Designing a nanobody against a fungal asymmetrical bis(5'-nucleosyl)-tetraphosphatase

This site asks a binder to cover exposed aromatic and aliphatic side chains, spread over helices and loops, without burying the neighbouring charges unpaired. All structures and outcomes here are computed, and none comes from an assay.

The target is the enzyme named above: MPKQLYFSKFPVGSQVFYRTKLSAAFVNLKPILPGHVLVIPQRAVPRLKDLTPSELTDLFTSVRKVQQVIEKVFSASASNIGIQDGVDAGQTVPHVHVHIIPRKKADFSENDLVYSELEKNEGNLASLYLTGNERYAGDERPPTSMRQAIPKDEDRKPRTLEEMEKEAQWLKGYFSEEQEKE

The starting nanobody, our first incumbent, is: QVQLQESGGGLVQAGESLRLSCAASGGTSSIALMGWFRQAPGKEREFVASIYVFSSTTYAMDFVKGRFTISRDNSKNTLYLQMNSLKPEDTAVYYCAALRRVGYVDRAEYYDYWGQGTQVTVSS

The predicted pose of the binder on its target:
């Protein structure tokens, strides 16, 4: 029913869980933590400076709305919200995107570890989409310790389209509840 | 209503293996995480392992790492726990549990749905 959404030239419509006239939010191909999502302007422009004031306002209003729901759904007490605006800041997909990463007490052994993982995630983002969304999902590894920090980028696997679509449908329901409160 | 049914428990000798299964039915599309807990006589329920249903991400306690493997068959909505190198201290009722919201994965009070449990007894 919604129009196909593109993240740069990559179709991500099945990953979308929230959409306004000017913005959209979708689940991440290779999340750093459960609930790591992206919010984008629908128009594929590479830099914040290329957004109109209306687009900028809608983008950050959407970021706040998505953050509120994501924190509730993932029982998070905080969020990292980040933008790599430009190639020299590590942007690899030329389309403004805002990372939202829900955080809980002790989800990393050190709070700063999230930044190195985000740098790796962003650096590989274009490559992951260029190789497609088809990734092996049945490759089970030994369980990770509960007290261990989030697995390193090299130990994480990109998700399949089916996994992302199911997560998006699951998240979408939480935004319908919010609409009824107006 | 989500319903969880465990199977695969039984009596085994130390060093042997068992595979537990948990069949999920009902409104399973609302589940974000599934896991196993265990309860030995006179003790509180103890987290064993869990899996996030939208990825390959798993969590497990250190005491089972290397011996137990959690997995899931998405097509059958079935959760598995492969238990190798069993020890008498693994003797417990093993419970399948499911969460709608991803909270603290190792805390039983956050799990929304529970199975009836399956007995695992490991003799020396």
């Amino acid at each position: 029913m919604p129009k196909q959404l593109y993240f740069s030239k990559f179709p991500v419509g099945s990953q979308v869980f929230y959409r306004t006239k000017l913005s959209a939010a979708f689940v991440n191909l290779k999340p750093i933590l459960p609930g790591h999502v992206l919010v984008i302007p629908q128009r594929a422009v590479p830099r914040l400076k290329d957004l109109t004031p209306s687009e900028l306002t809608d983008l950050f209003t959407s970021v706040r709305k998505v953050q509120q729901v994501i924190e509730k759904v993932f029982s998070a007490s905080a969020s990292n919200i980040g933008i790599q605006d430009g190639v020299d800041a590590g942007q690899t997909v030329p389309h403004v995107h805002v990372h939202i990463i829900p955080r809980k007490k002790a989800d990393f052994s050190e709070n700063d570890l999230v930044y190195s993982e985000l740098e790796k995630n962003e650096g590989n983002l274009a490559s992951l989409y260029l190789t497609g969304n088809e990734r092996y999902a049945g490759d089970e590894r030994p369980p990770t310790s509960m007290r261990q920090a989030i697995p390193k980028d090299e130990d994480r696997k990109p998700r399949t389209l089916e996994e992302m679509e199911k997560e998006a449908q699951w998240l979408k329901g939480y935004f319908s509840e919010e609409q009824e409160k107006e | 209503q989500v319903q969880l049914q465990e199977s695969g428990g039984g009596l085994v000798q130390a060093g042997e293996s068992l595979r537990l299964s948990c069949a999920a039915s009902g409104g399973t599309s609302s589940i974000a995480l599934m896991g196993w807990f265990r309860q030995a006589p006179g003790k509180e329920r103890e987290f064993v392992a869990s899996i996030y249903v939208f990825s390959s991400t798993t969590y497990a306690m250190d005491f089972v790492k290397g011996r137990f493997t959690i997995s899931r068959d998405n097509s059958k909505n079935t959760l598995y726990l492969q238990m190798n190198s069993l020890k008498p201290e693994d003797t417990a009722v093993y419970y399948c549990a499911a969460l709608r919201r991803v909270g603290y994965v190792d805390r039983a009070e956050y799990y929304d749905y529970w199975g009836q449990g399956t007995q695992v007894t490991v003799s020396s």

Numbering runs sequentially along each chain, not by an antibody scheme. Mutations are always in the binder.

1. S30L+V105T. The backbone of S30 (CDR1) hydrogen-bonds to target W170, and V105 (CDR3) packs against target M146. Given these mutations, the binder is predicted to bind about as well as before. The pose shifts: L30 only grazes W170, T105 has no stable partner, and binder R101 gains target V73. The lost contacts may be dispensable or compensated, and the incumbent stays.

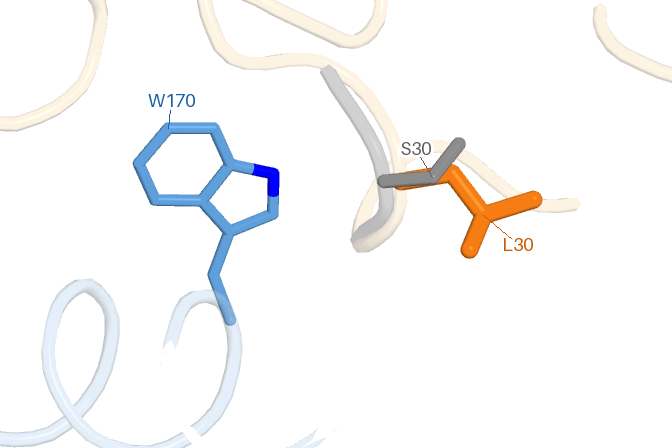
S30L near target W170, with the old side chain in gray, the new one in orange and the target in blue. In every panel, a dashed line is a polar contact in that particular model; some don't hold up in repeat predictions, and the text doesn't count them.

2. S30A+D106N. Along with S30 and its bond to target W170, this changes CDR3's D106, which rests on target M146. Predicted binding holds roughly steady. The pose moves again, leaving A30 brushing W170 and N106 brushing target S145. Serine seems unnecessary at 30, but neither mutation is kept.

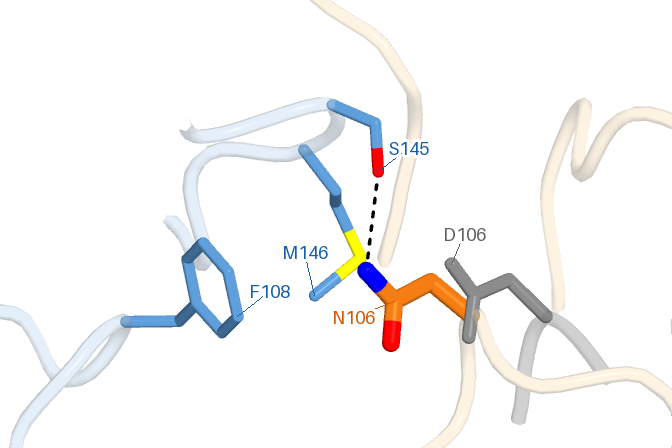
D106N with target F108, S145 and M146.

3. F54Y. In CDR2, F54 lies against target K166, E167 and W170, and its backbone hydrogen-bonds to target R159. Following this mutation, the modelled complex is far less stable. No reliable pose emerges, and F54 stays. Perhaps the added hydroxyl has no room, or is buried without a partner.

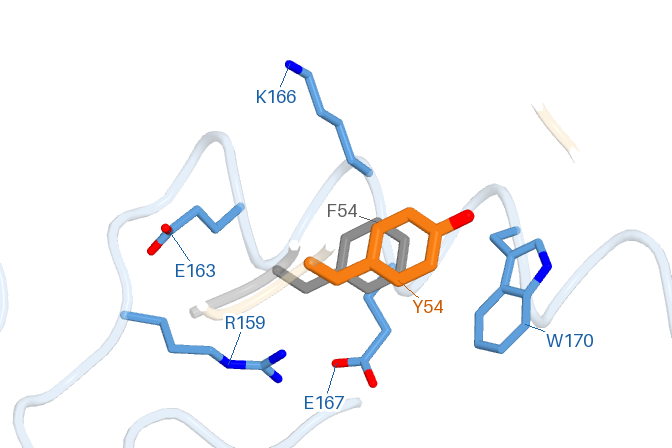
F54Y with target R159, E163, K166, E167 and W170.

4. T57W. T57, also in CDR2, makes no lasting contact with the target. With tryptophan here, the binder is predicted to bind better. The indole reaches target P31, L33 and P34, plausibly burying a nonpolar loop that threonine is too short to cover. Binder Y52 loses P34, while D106 gains a salt bridge to target R147. This becomes the incumbent.

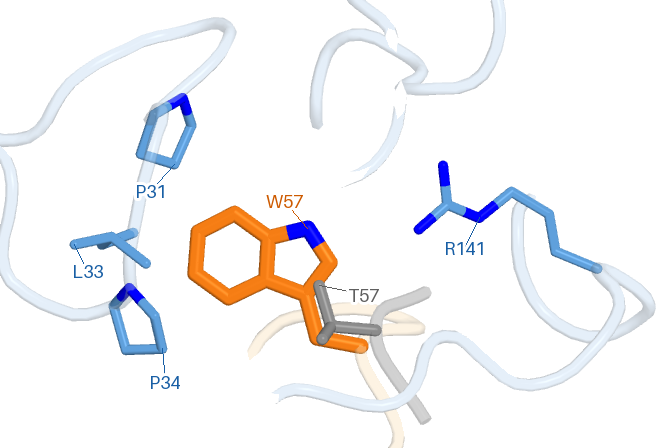
T57W with target P31, L33, P34 and R141.

5. L33I+T58L+R101T. Binder L33 (CDR1) has no stable target contact, T58 (CDR2) grazes target P142, and R101 (CDR3) packs against target V73 and Y174. Binding rises, per the model. I33 remains uninvolved, L58 settles on target P143, and T101 keeps both of arginine's partners, though binder Y104 and D106 lose some packing. Leucine against proline is a plausible hydrophobic gain, but credit cannot be divided. All three carry forward.

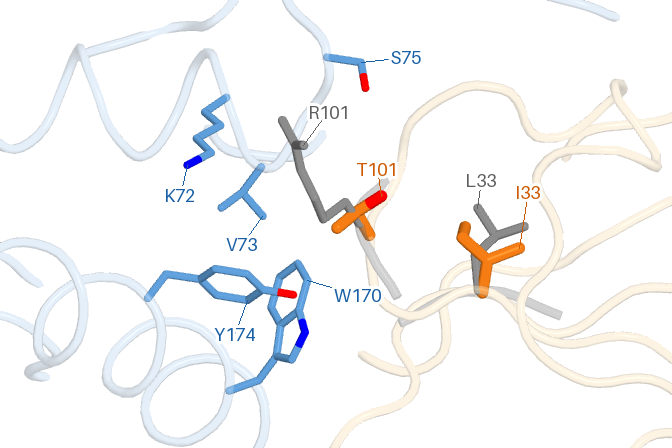
R101T and L33I with target K72, V73, S75, W170 and Y174.

6. F54V+L58V+T101I. F54 sits on the target's K166/E167/W170 patch, L58 on P143, and T101 on V73 and Y174. After these mutations, the complex is predicted to be much less stable. The mutant has no dependable pose and is dropped. Losing the ring at 54 is a reasonable suspect, though the other changes may contribute.

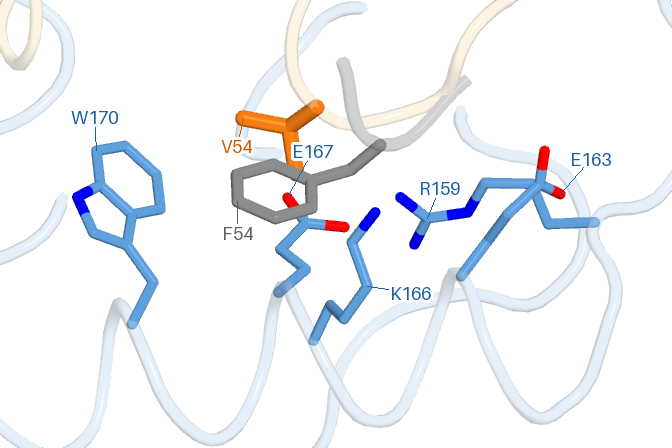
F54V with target R159, E163, K166, E167 and W170.

7. F54Y+R100L. F54 occupies that same patch, while the backbone of R100 (CDR3) hydrogen-bonds to target W170 and Y174. Given this pair, the binder is expected to bind far worse. It finds no convincing pose and is discarded. F54Y does this alone in mutant 3, so we learn little about R100L.

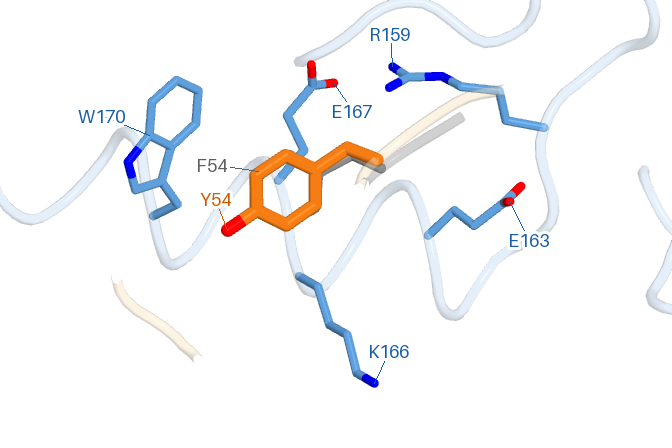
F54Y amid target R159, E163, K166, E167 and W170.

8. A32N+Y52A+V102Q. A32 (CDR1) touches target W170, and Y52 (CDR2) packs on target F74 and hydrogen-bonds to E167. V102 (CDR3) also touches F74 and pairs backbones with target V73. Modelled binding drops sharply. With no trustworthy pose, I can only infer that removing a ring and adding amides suits this aromatic surface poorly. The incumbent stands.

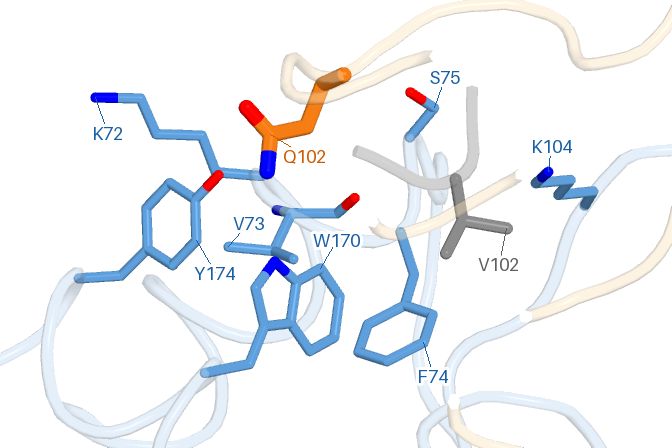
V102Q laid onto the incumbent's pose, with target V73, F74, S75 and W170.

9. Y52I+F54R+S56A. Y52 contacts target F74 and E167, F54 lies on the helix bearing W170, and CDR2's S56 touches target R141. Following these mutations, the computed complex is far less stable. No clear pose survives, and nothing is kept. Arginine might seem a match for E167, but K166 and R159 are also close, and two aromatic rings disappear together.

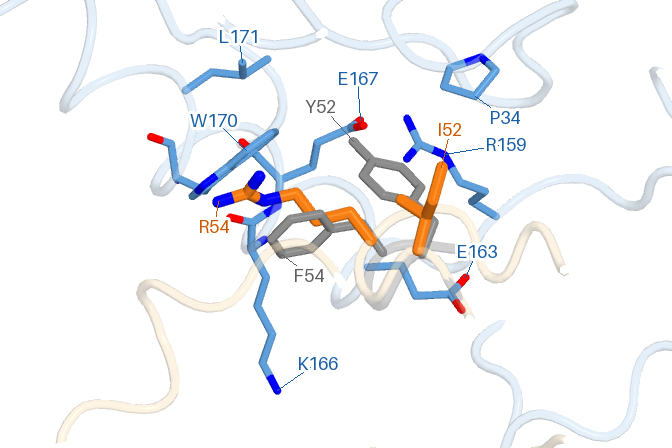
F54R and Y52I laid onto the incumbent's pose, with target P34, R159, K166, E167 and W170.

10. W57T+R100P. W57 covers target P31, L33 and P34, and R100's backbone bonds to target W170 and Y174. With these mutations, the binder is predicted to bind worse. The pose shifts, T57 merely skims target P151 and K157, and binder L58 leaves P143. P100 retains only the W170 bond. Undoing mutant 4's gain probably matters, though proline may add to the cost. Both are rejected.

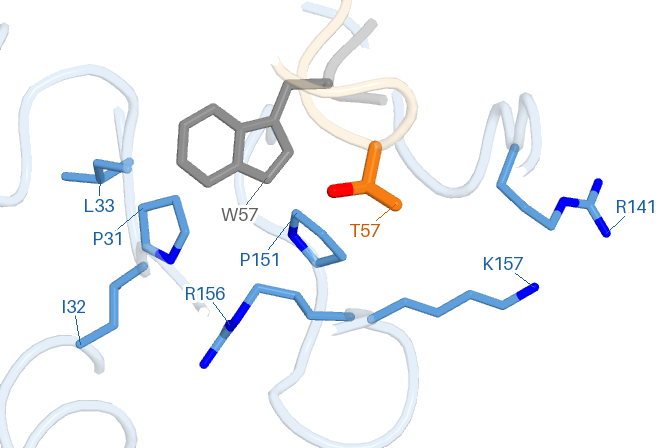
W57T with target P31, I32, L33, P151 and K157.

11. S55G+V102P. S55 (CDR2) rests against target R159, while V102 touches target F74 and pairs backbones with V73. Binding improves, per the model. G55 only brushes target R159 and E163. P102 gives up the V73 pairing, but packs on F74 and W170 and makes a backbone hydrogen bond to target S75. Binder T101 gains W170, and R100 loses its Y174 bond. Proline rings suit aromatic faces, and glycine may ease the CDR2 turn, so either could help. This is the new incumbent.

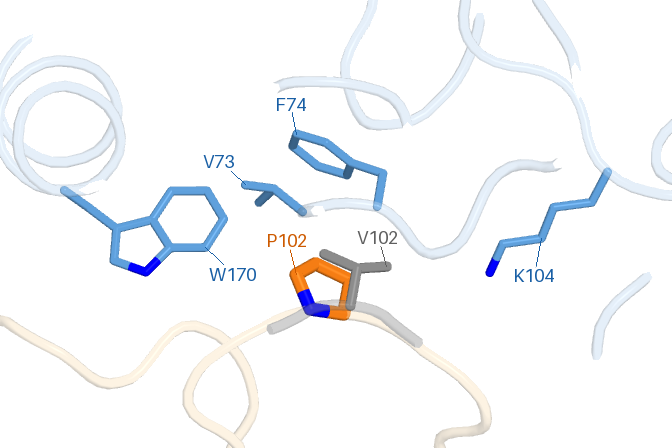
V102P with target V73, F74, K104 and W170.

12. F54L. F54 still contacts target R159, K166, E167 and W170. Following this mutation, the predicted complex is much less stable. No credible pose is found, so F54 remains. With tyrosine also failing alone, the position seems to need a flat, unsubstituted ring rather than just a hydrophobic group.

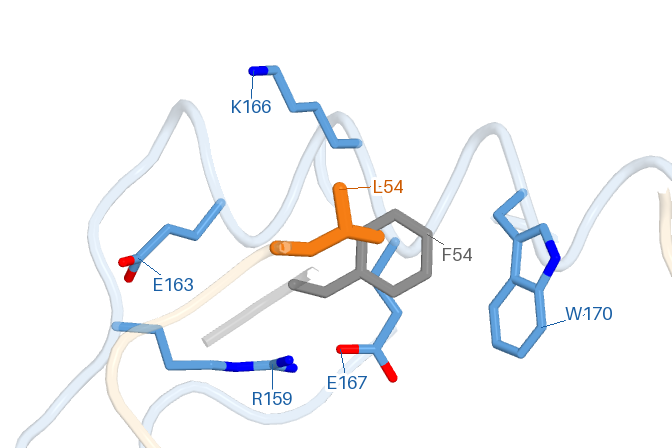
F54L with target R159, E163, K166, E167 and W170.

13. D106P. In the incumbent, D106 leans on target M146. Given proline here, the binder is expected to bind far worse. P106 makes no lasting contact, and binder V105 loses M146 too. Since asparagine is tolerated in mutant 2, backbone distortion looks a likelier cause than lost charge. D106 stays.

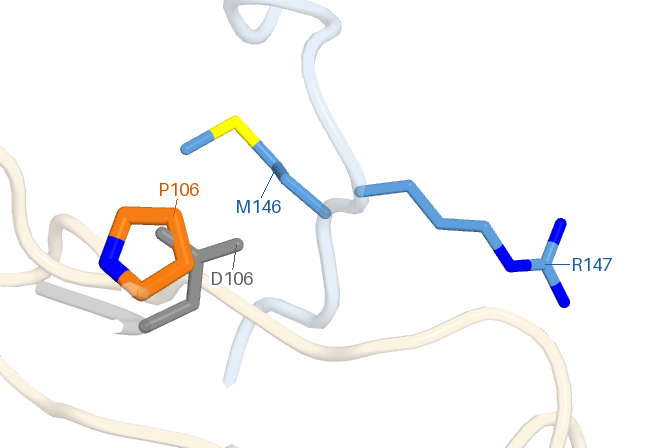
D106P with target M146 and R147.

14. G55N+D106P. G55 lightly touches target R159 and E163, and D106 contacts target M146. Predicted binding falls steeply. The mutant has no reliable pose and is set aside. D106P is damaging enough alone that G55N cannot be judged.

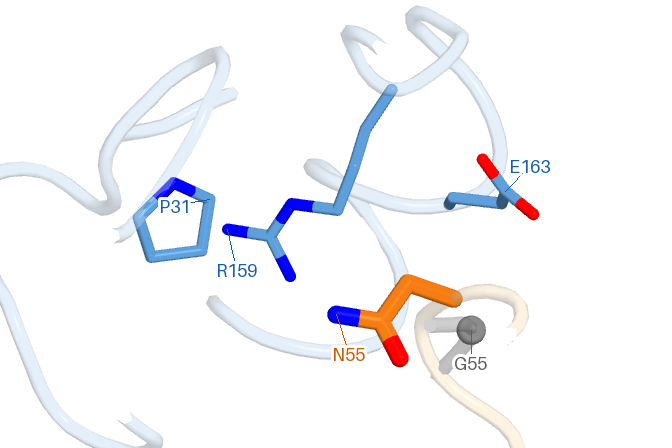
G55N with target P31, R159 and E163.

15. L99G+V105M. Both lie in CDR3, where L99 has no stable target contact and V105 packs against target M146. After these mutations, the modelled complex is more stable. Neither new residue holds a contact, so the effect appears indirect. Binder W57 gains M146, and L58 packs on target S145 and pairs backbones with M146. Meanwhile, binder D106 loses M146, and T101 loses target V73 and W170. Perhaps a reshaped CDR3 lets CDR2 take over this target loop. Both mutations carry forward.

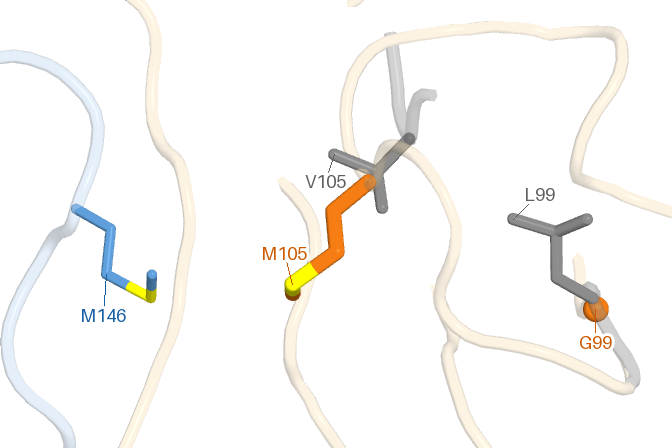
V105M and L99G with target M146.

16. R100L. In this incumbent, R100's backbone hydrogen-bonds to both target W170 and Y174. With leucine here, the binder is predicted to bind worse. Both bonds persist, so the local contacts do not explain it. Farther away, binder W57 loses target M146, L58 loses S145 and M146, and new contacts from binder F47, L58 and A60 apparently fail to compensate. R100 is retained.

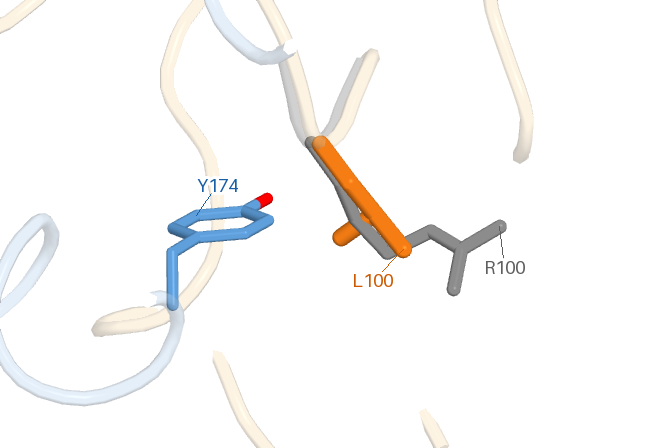
R100L with target Y174.

17. S56G+W57T+P102F. S56 pairs backbones with target T144, W57 covers target P31, L33, P34 and M146, and P102 sits against target F74 and W170. Binding drops heavily, per the model. No dependable pose remains, and the incumbent stays. Removing the indole probably costs packing, and phenylalanine may crowd proline's spot, but the effects are not separated.

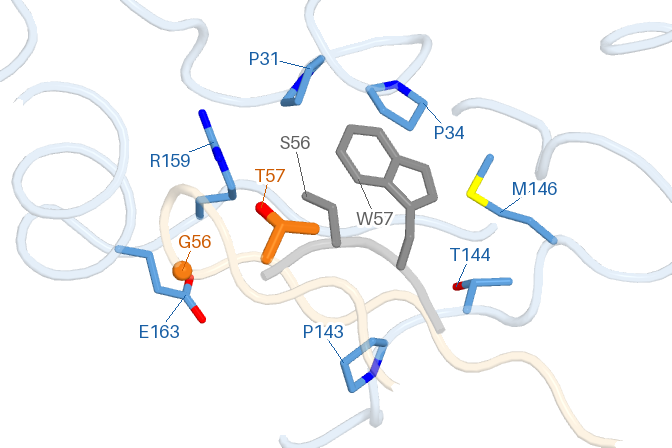
W57T and S56G laid onto the incumbent's pose, with target P31, P34, P143, T144 and M146.

The best design is mutant 15, which carries L33I+S55G+T57W+T58L+L99G+R101T+V102P+V105M. It is predicted to bind far better than the start, with a confidently modelled interface.

Its sequence is: QVQLQESGGGLVQAGESLRLSCAASGGTSSIAIMGWFRQAPGKEREFVASIYVFGSWLYAMDFVKGRFTISRDNSKNTLYLQMNSLKPEDTAVYYCAAGRTPGYMDRAEYYDYWGQGTQVTVSS

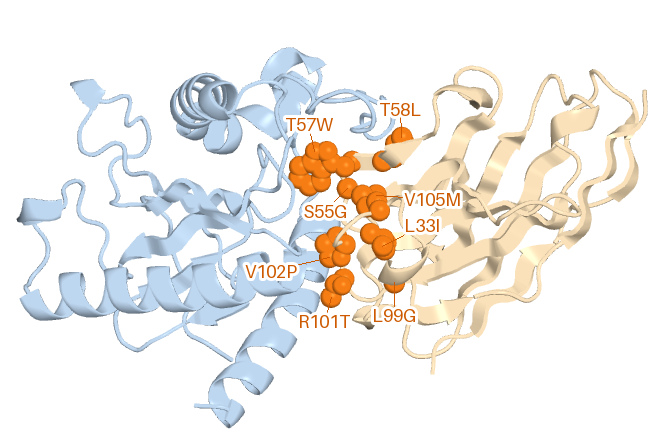
The final complex, with the target in pale blue, the binder in pale orange and side chains that differ from the start as orange spheres.

So what does this target want? The predictions favor a CDR2 built around phenylalanine at 54, against target K166, E167 and W170, and tryptophan at 57, over the target's P31/L33/P34 loop and M146. These have the clearest support from single mutations. Binder Y52 adds a ring for target F74 and a hydroxyl for E167, while binder S56 and L58 pair backbones with the target's T144–M146 stretch and the leucine covers P143.

In CDR3, the predictions favor keeping arginine at 100, whose backbone meets target W170 and Y174, and aspartate at 106, which forms a salt bridge with target R147 in the final design. Compact T101 and P102 appear to suit the target's aromatic cluster, although they, like binder G55, G99 and M105, are only tested together with other mutations.

On the computed evidence, avoid replacing binder F54, even with tyrosine or leucine, shrinking W57 to threonine, or putting leucine at 100 or proline at 106.